User: Which surface does this 65-residue minibinder cover on its target, a bacterial DUF2147 domain-containing protein?

Target: MKRLLAAAAILACTATPALAADPISGRWVTEEGDAVVTIGKCGASYCGKLSKYLETPPNGVNQKDVNNPNPRLRSRKLLGTPLLTNLTVDDDLWRGDIYDPRNGKTYRSVVRRKSASVLEVKGCIGPFCQTQNWRRAR

Starting binder: SEEEEREFVELMQRLYNAAKQALEDGDYAYAEYLRLLMKSMKAKSDSESERDMIQFILDKLFPNQ

This is the structural model for those sequences.
């Protein structure tokens, strides 16, 4: 009588974890089509800077950040200003802050890749959100 | 307080929904009444967070005003 103890080393097929939130880095045209925001790594988090005007702003390309609540920042050019800050992955989304230089207010932001060419950008206060779709620039 | 803040947020959600529905229904007189009510509430509020929330709603529902 054969005693067969087959110790089969079965490779555990561990399911690869679902990818985390999709990358958001790149150049993105704002919903109104008048500007490009460049998102990239900024230290330990990601940020998005106003990197280019596609339409000349009413006060020219040298427009300053005049509505900023910090008086020391009011003389900086809007071009190059971080509009998205502190973006970090949370589950399948990116969370951080979005600054609106038109009123000097910063809102909680939720950012998501809707597709290869579309970035969904939300600005929220309390339960109220406004959603924009930004398109990948060339 | 947290309770007062929650009550304010609930009130704002009701006003938001009512104004949005009025606009969708084409009831522009009622929508305008609600817009003016929210402007009055903002003018009377001594809380920056309340004023910011009201203005956010006004900008979303009544752009260019």
């Amino acid at each position: 009588m054969k005693r067969l103890l087959a110790a089969a080393a079965i490779l555990a097929c561990t399911a690869t974890p679902a990818l985390a939130a999709d990358p958001i880095s790149g150049r993105w045209v704002t919903e109104e089509g008048d500007a490009v925001v460049t998102i990239g790594k900024c230290g330990a988090s990601y940020c998005g800077k106003l990197s280019k005007y596609l339409e000349t702003p009413p006060n020219g390309v040298n427009q300053k950040d005049v509505n900023n609540p910090n008086p020391r920042l009011r003389s900086r050019k809007l071009l190059g200003t971080p509009l998205l800050t502190n973006l970090t992955v949370d589950d399948d989304l990116w969370r951080g802050d979005i600054y609106d230089p038109r009123n000097g207010k910063t809102y909680r932001s939720v950012v998501r890749r809707k597709s290869a060419s579309v970035l969904e950008v939300k600005g929220c206060i309390g339960p109220f959100c406004q959603t924009q779709n930004w398109r990948r620039a060339r | 307080s947290e309770e007062e803040e929650r009550e304010f947020v609930e009130l704002m959600q009701r006003l938001y929904n009512a104004a949005k529905q009025a606009l969708e229904d084409g009831d522009y007189a009622y929508a305008e009444y609600l817009r003016l009510l929210m402007k009055s509430m903002k003018a009377k509020s001594d809380s920056e967070s309340e004023r910011d929330m009201i203005q956010f709603i006004l900008d979303k529902l009544f752009p260019n005003q």

Model: It covers the target's strands and connecting loop from Gly123 to Gln130, plus Lys105 and Tyr107 on another strand. The binder's first helix meets target Pro127 and Phe128, while its third lies across the strands. All structures and binding changes here are computed predictions, not measurements. Each mutant is compared with the template, the best design so far, and residues numbered above 100 are always the target's.

User: Is p.Gln13Phe harmful or helpful to the complex?

Model: Neither; it is predicted to be roughly neutral. In the first helix, Gln13 rests against Pro127 and Phe128. Phenylalanine reaches Tyr107 and the strands flanking that loop, but the binder sits differently, so these contacts do not simply add to the old interface.

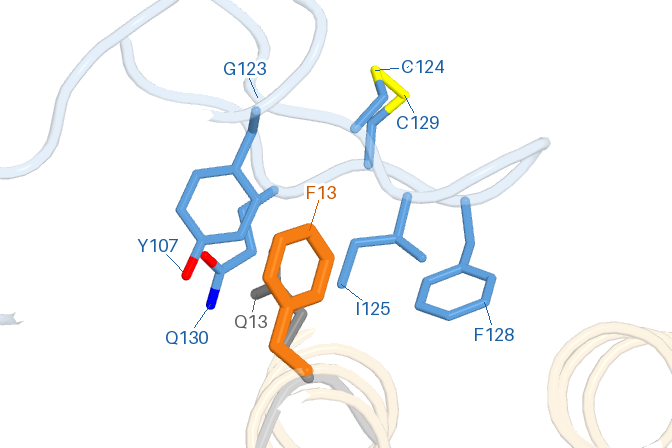
p.Gln13Phe with the old binder overlaid on the new pose, the old side chain gray, the new orange, and target residues including Tyr107, Ile125 and Phe128 blue. Each close-up shows one of several predicted models, with close polar atoms joined by dashes; the text goes by what most predictions agree on, which may be fewer bonds.

User: Report the expected outcome of p.Met53Ser.

Model: Likely severely impaired. Met53, in the third helix, leans on Phe128, and with serine no reliable binding arrangement emerges. A short polar group probably cannot cover that ring.

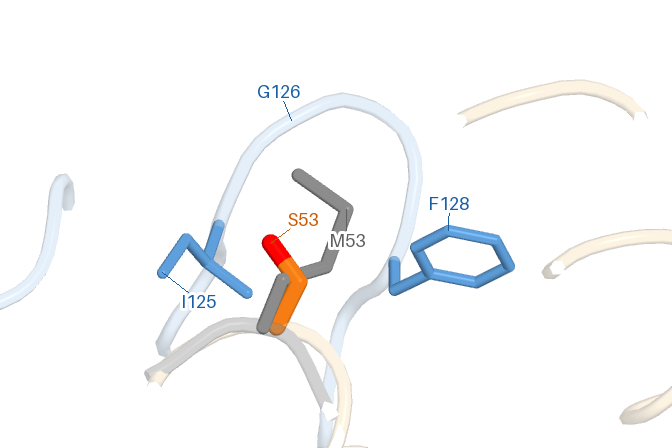
p.Met53Ser beside target Ile125, Gly126 and Phe128.

User: Is p.Phe56Ile neutral for binding?

Model: No, it is predicted to be highly detrimental. From the third helix, Phe56 spans Tyr107, Gly123, Ile125, Phe128, Cys129 and Gln130. Isoleucine leaves the binder's placement uncertain, perhaps because it covers too little of this patch.

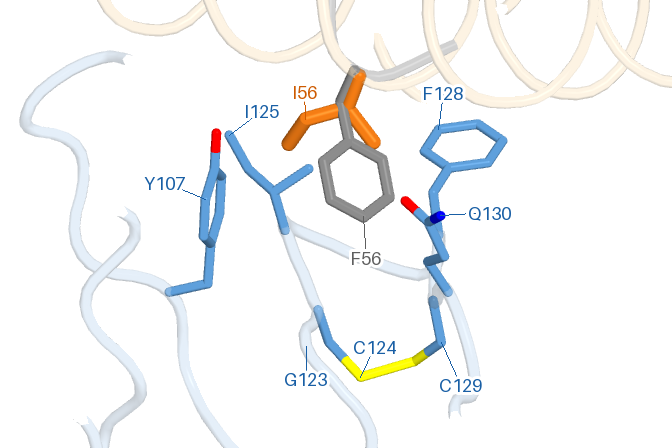
p.Phe56Ile overlaid on the template's pose, near target Tyr107, Ile125 and Phe128.

User: Where does p.Phe56Tyr stand relative to the template?

Model: Far behind in predicted binding, with no dependable docking. The ring remains, so the added hydroxyl may lack room or a hydrogen-bonding partner.

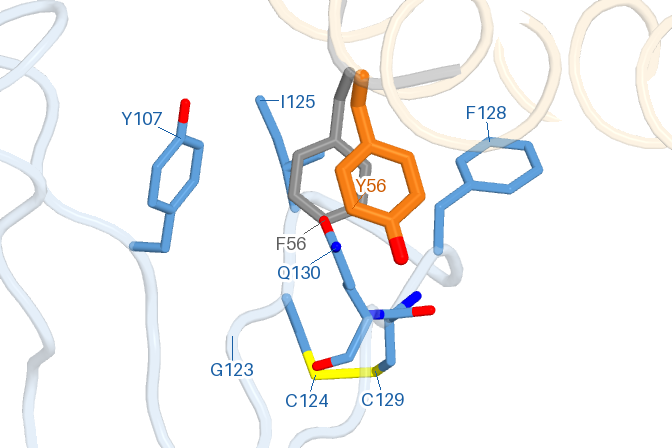
p.Phe56Tyr overlaid on the template's pose, near target Tyr107, Ile125 and Cys129.

User: Does p.Gln13Val harm or help?

Model: It is predicted to help, and this mutant becomes the template. Valine keeps the Phe128 contact and gives up Pro127, while binder Met53 gains Ile125. A compact nonpolar group plausibly suits the target's ring better than an amide does.

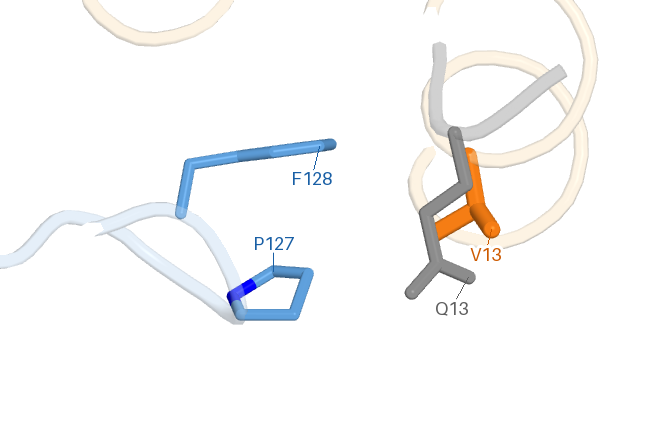
p.Gln13Val beside target Pro127 and Phe128.

User: What is the expected outcome of p.Asp52Ile?

Model: Likely greatly impaired. Asp52, in the third helix, lies against Lys105 and forms a salt bridge with it. Isoleucine cannot pair with that charge, which may explain why the mutant has no convincing placement.

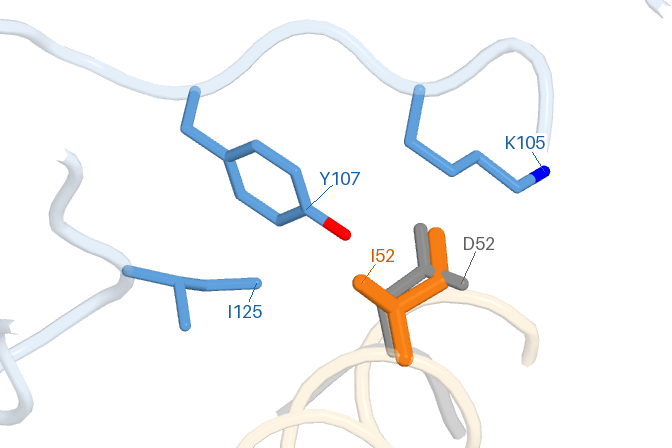
p.Asp52Ile beside target Lys105, Tyr107 and Ile125.

User: Is p.Ile57Val a neutral change?

Model: No, it is modelled as beneficial and joins the template. Both side chains touch Phe128 from the third helix, so the contacts alone do not explain the gain.

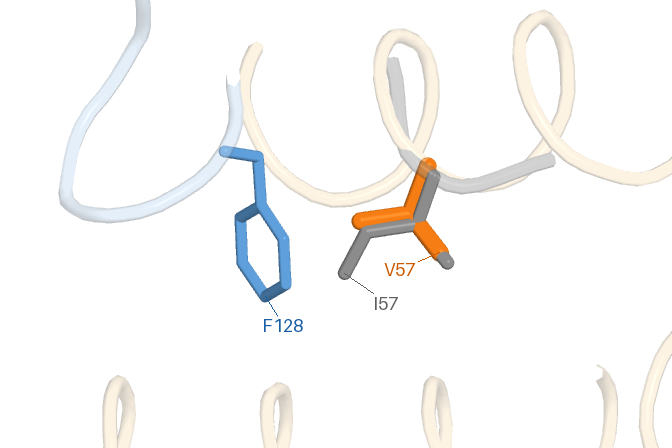
p.Ile57Val beside target Phe128.

User: Where does p.Asp59Ser stand?

Model: Level with the template in predicted binding, so Asp59 stays. Either residue only grazes Gln130 from the third helix.

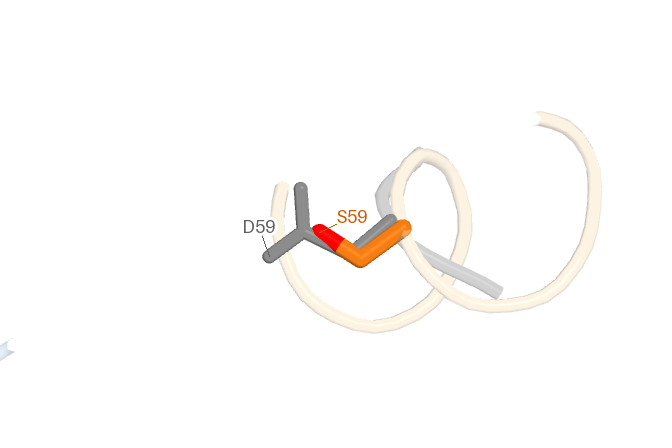
p.Asp59Ser, with no target residue close enough to draw.

User: Is p.Phe56Asp harmful or helpful?

Model: Very harmful, by prediction. In this template, Phe56 contacts Tyr107, Ile125, Phe128, Cys129 and Gln130, whereas aspartate yields no trustworthy complex. Burying a charge on this largely nonpolar patch is probably costly.

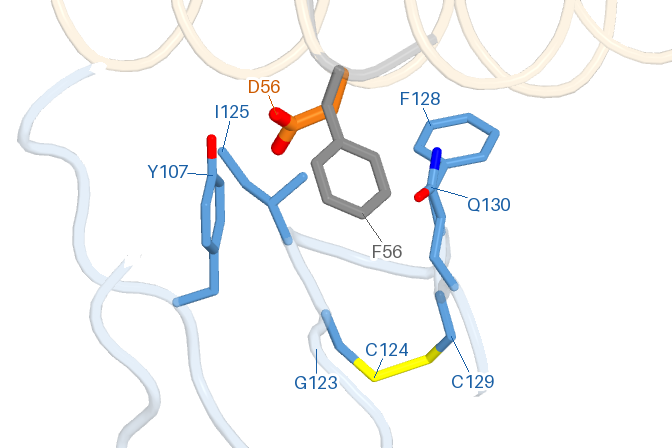
p.Phe56Asp overlaid on the template's pose, near target Tyr107, Ile125 and Phe128.

User: Report the expected outcome of p.Lys60Leu.

Model: Likely greatly improved, and the mutation is carried forward. Lys60, in the third helix, hydrogen-bonds to the Cys129 backbone and touches Gln130. Leucine nestles against both, while binder Phe56 loses its Gln130 contact. Nonpolar packing here seems worth more than a hydrogen bond from a flexible, charged side chain.

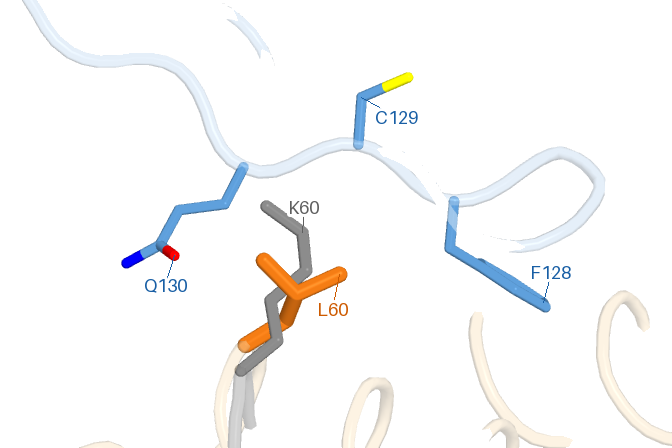
p.Lys60Leu beside target Phe128, Cys129 and Gln130.

User: Is p.Asp52Glu neutral?

Model: No, it is predicted to be detrimental. Glutamate preserves the salt bridge to Lys105 but loses aspartate's packing against it, suggesting that length matters as well as charge.

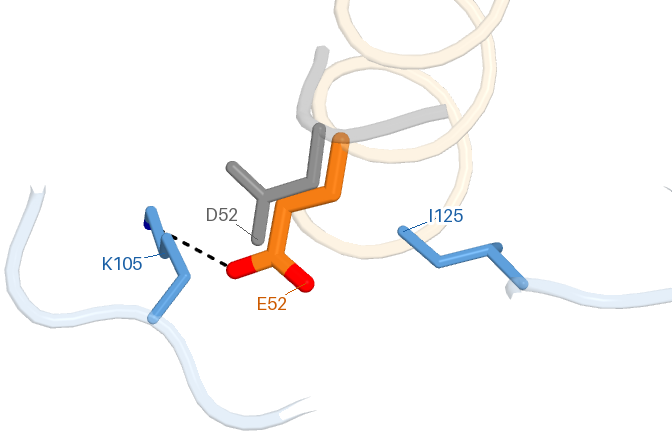
p.Asp52Glu beside target Lys105 and Ile125.

User: How does p.Val13Tyr stand against the template?

Model: Behind it in modelled binding. Tyrosine touches Phe128 as valine does, and binder Phe56 regains Gln130. These contacts give no clear cause, though the larger side chain may fit less comfortably.

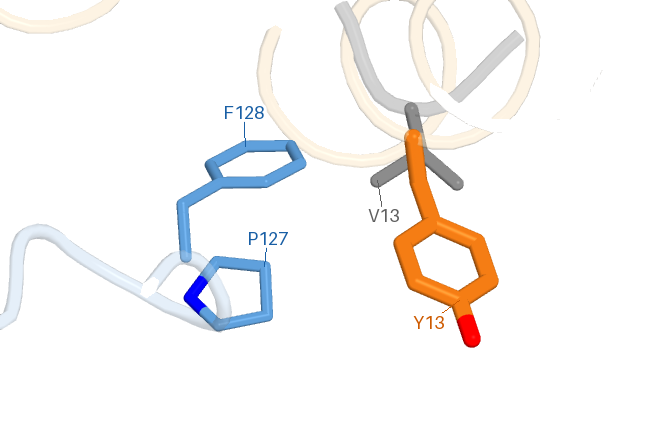
p.Val13Tyr beside target Pro127 and Phe128.

User: Does p.Asp59Asn harm or help the complex?

Model: Neither; the prediction is roughly neutral, and the template is unchanged. Neither residue keeps a consistent hold on the target, so this charge appears dispensable.

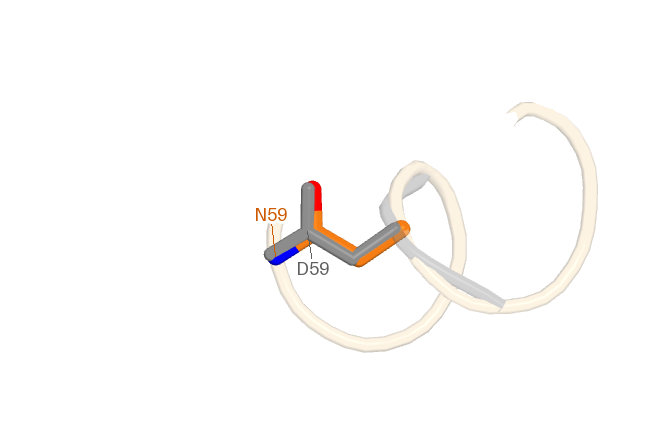
p.Asp59Asn, with no target residue near enough to show.

User: What is expected of p.Phe56Ile on the current template?

Model: Likely impaired. Isoleucine retains Ile125, Phe128 and Cys129 and adds Gln130, but loses Tyr107, while binder Leu60 gains Phe128. This time the binder does dock, perhaps because the mutations adopted since then together cushion the loss of the ring.

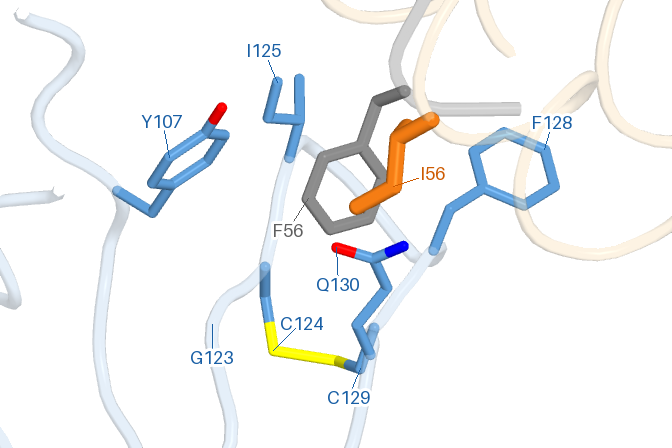
p.Phe56Ile among target Tyr107, Ile125, Phe128, Cys129 and Gln130.

User: Is p.Ser49Ala neutral for binding?

Model: Yes, it is predicted to be neutral, so Ser49 stays. Serine only brushes Ile125 from the third helix, and alanine makes no lasting contact, so little seems to be at stake.

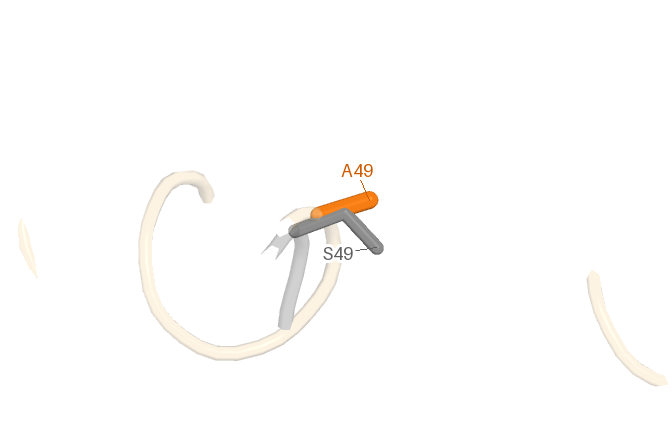
p.Ser49Ala, with no target residue within drawing range.

User: Where does p.Phe56Val stand?

Model: Far behind the template, as computed. Valine holds Ile125 and Phe128 but loses Tyr107 and Cys129, and binder Val13 comes away from Phe128. Shrinking this side chain apparently loosens the first helix's fit too.

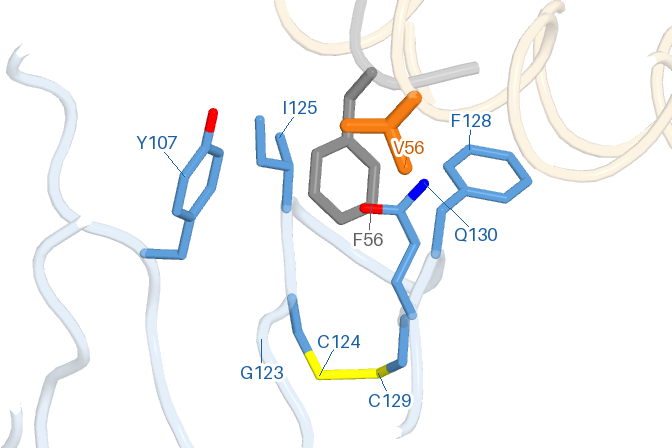
p.Phe56Val among target Tyr107, Ile125, Phe128 and Cys129.

User: Is p.Leu60Met harmful or helpful?

Model: Neither; it is modelled as roughly neutral, and Leu60 remains. Methionine keeps Gln130 and trades Cys129 for Phe128, while binder Phe56 regains Gln130. The site seems to accept either nonpolar shape.

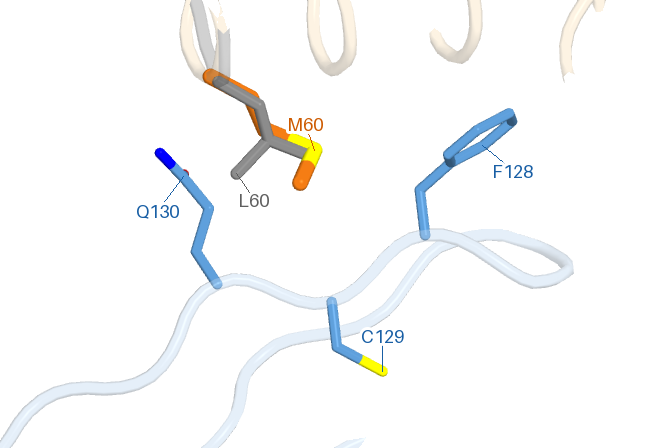
p.Leu60Met beside target Phe128, Cys129 and Gln130.

User: Report the expected outcome of p.Met53Trp.

Model: Likely severely impaired. Tryptophan keeps methionine's contacts with Ile125 and Phe128 and extends to Gly126 and Pro127. Its rigid bulk may crowd the target's loop, so touching more residues need not mean fitting better.

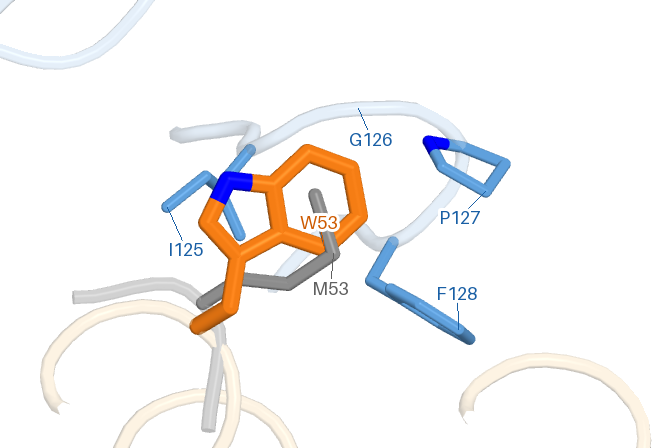
p.Met53Trp beside target Ile125, Gly126, Pro127 and Phe128.

User: Which design is best overall?

Model: The p.Gln13Val/p.Ile57Val/p.Lys60Leu mutant, which has a confidently modelled interface and is predicted to bind far better than the starting binder.

Final binder: SEEEEREFVELMVRLYNAAKQALEDGDYAYAEYLRLLMKSMKAKSDSESERDMIQFVLDLLFPNQ

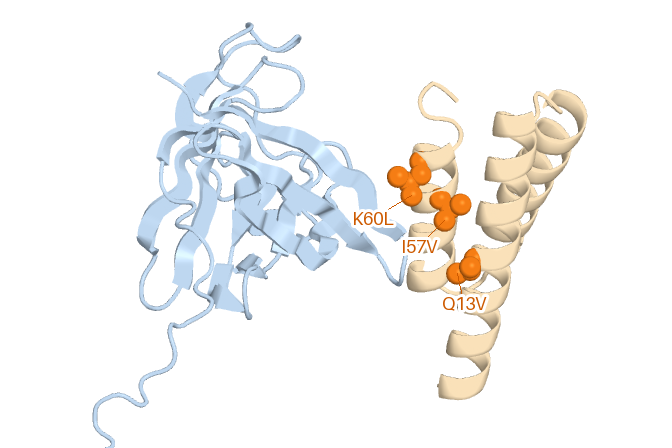
The final complex, with the target pale blue, the binder pale orange, and the side chains changed by p.Gln13Val/p.Ile57Val/p.Lys60Leu as orange spheres.

User: What does this target want from a binder?

Model: The predictions favor a fitted, largely nonpolar cradle around target Phe128, built from binder Met12, Val13, Tyr16, Met53, Phe56 and Val57, with Val9 against target Pro127. They prefer phenylalanine at binder position 56 to span the strands, methionine at 53, compact valines at 13 and 57, and leucine or methionine at 60 beside target Gln130. Binder Glu48 and Asp52 pair with target Lys105, with aspartate the favored acid at 52. The roles of positions 9, 12, 16 and 48 rest on modelled contacts alone, while 49 and 59 tolerate the mutations tried.

The predictions disfavor shrinking Phe56 or giving it a hydroxyl or a charge, putting serine or tryptophan at 53, replacing Val13 with tyrosine, leaving lysine at 60, and removing or lengthening the acid at 52.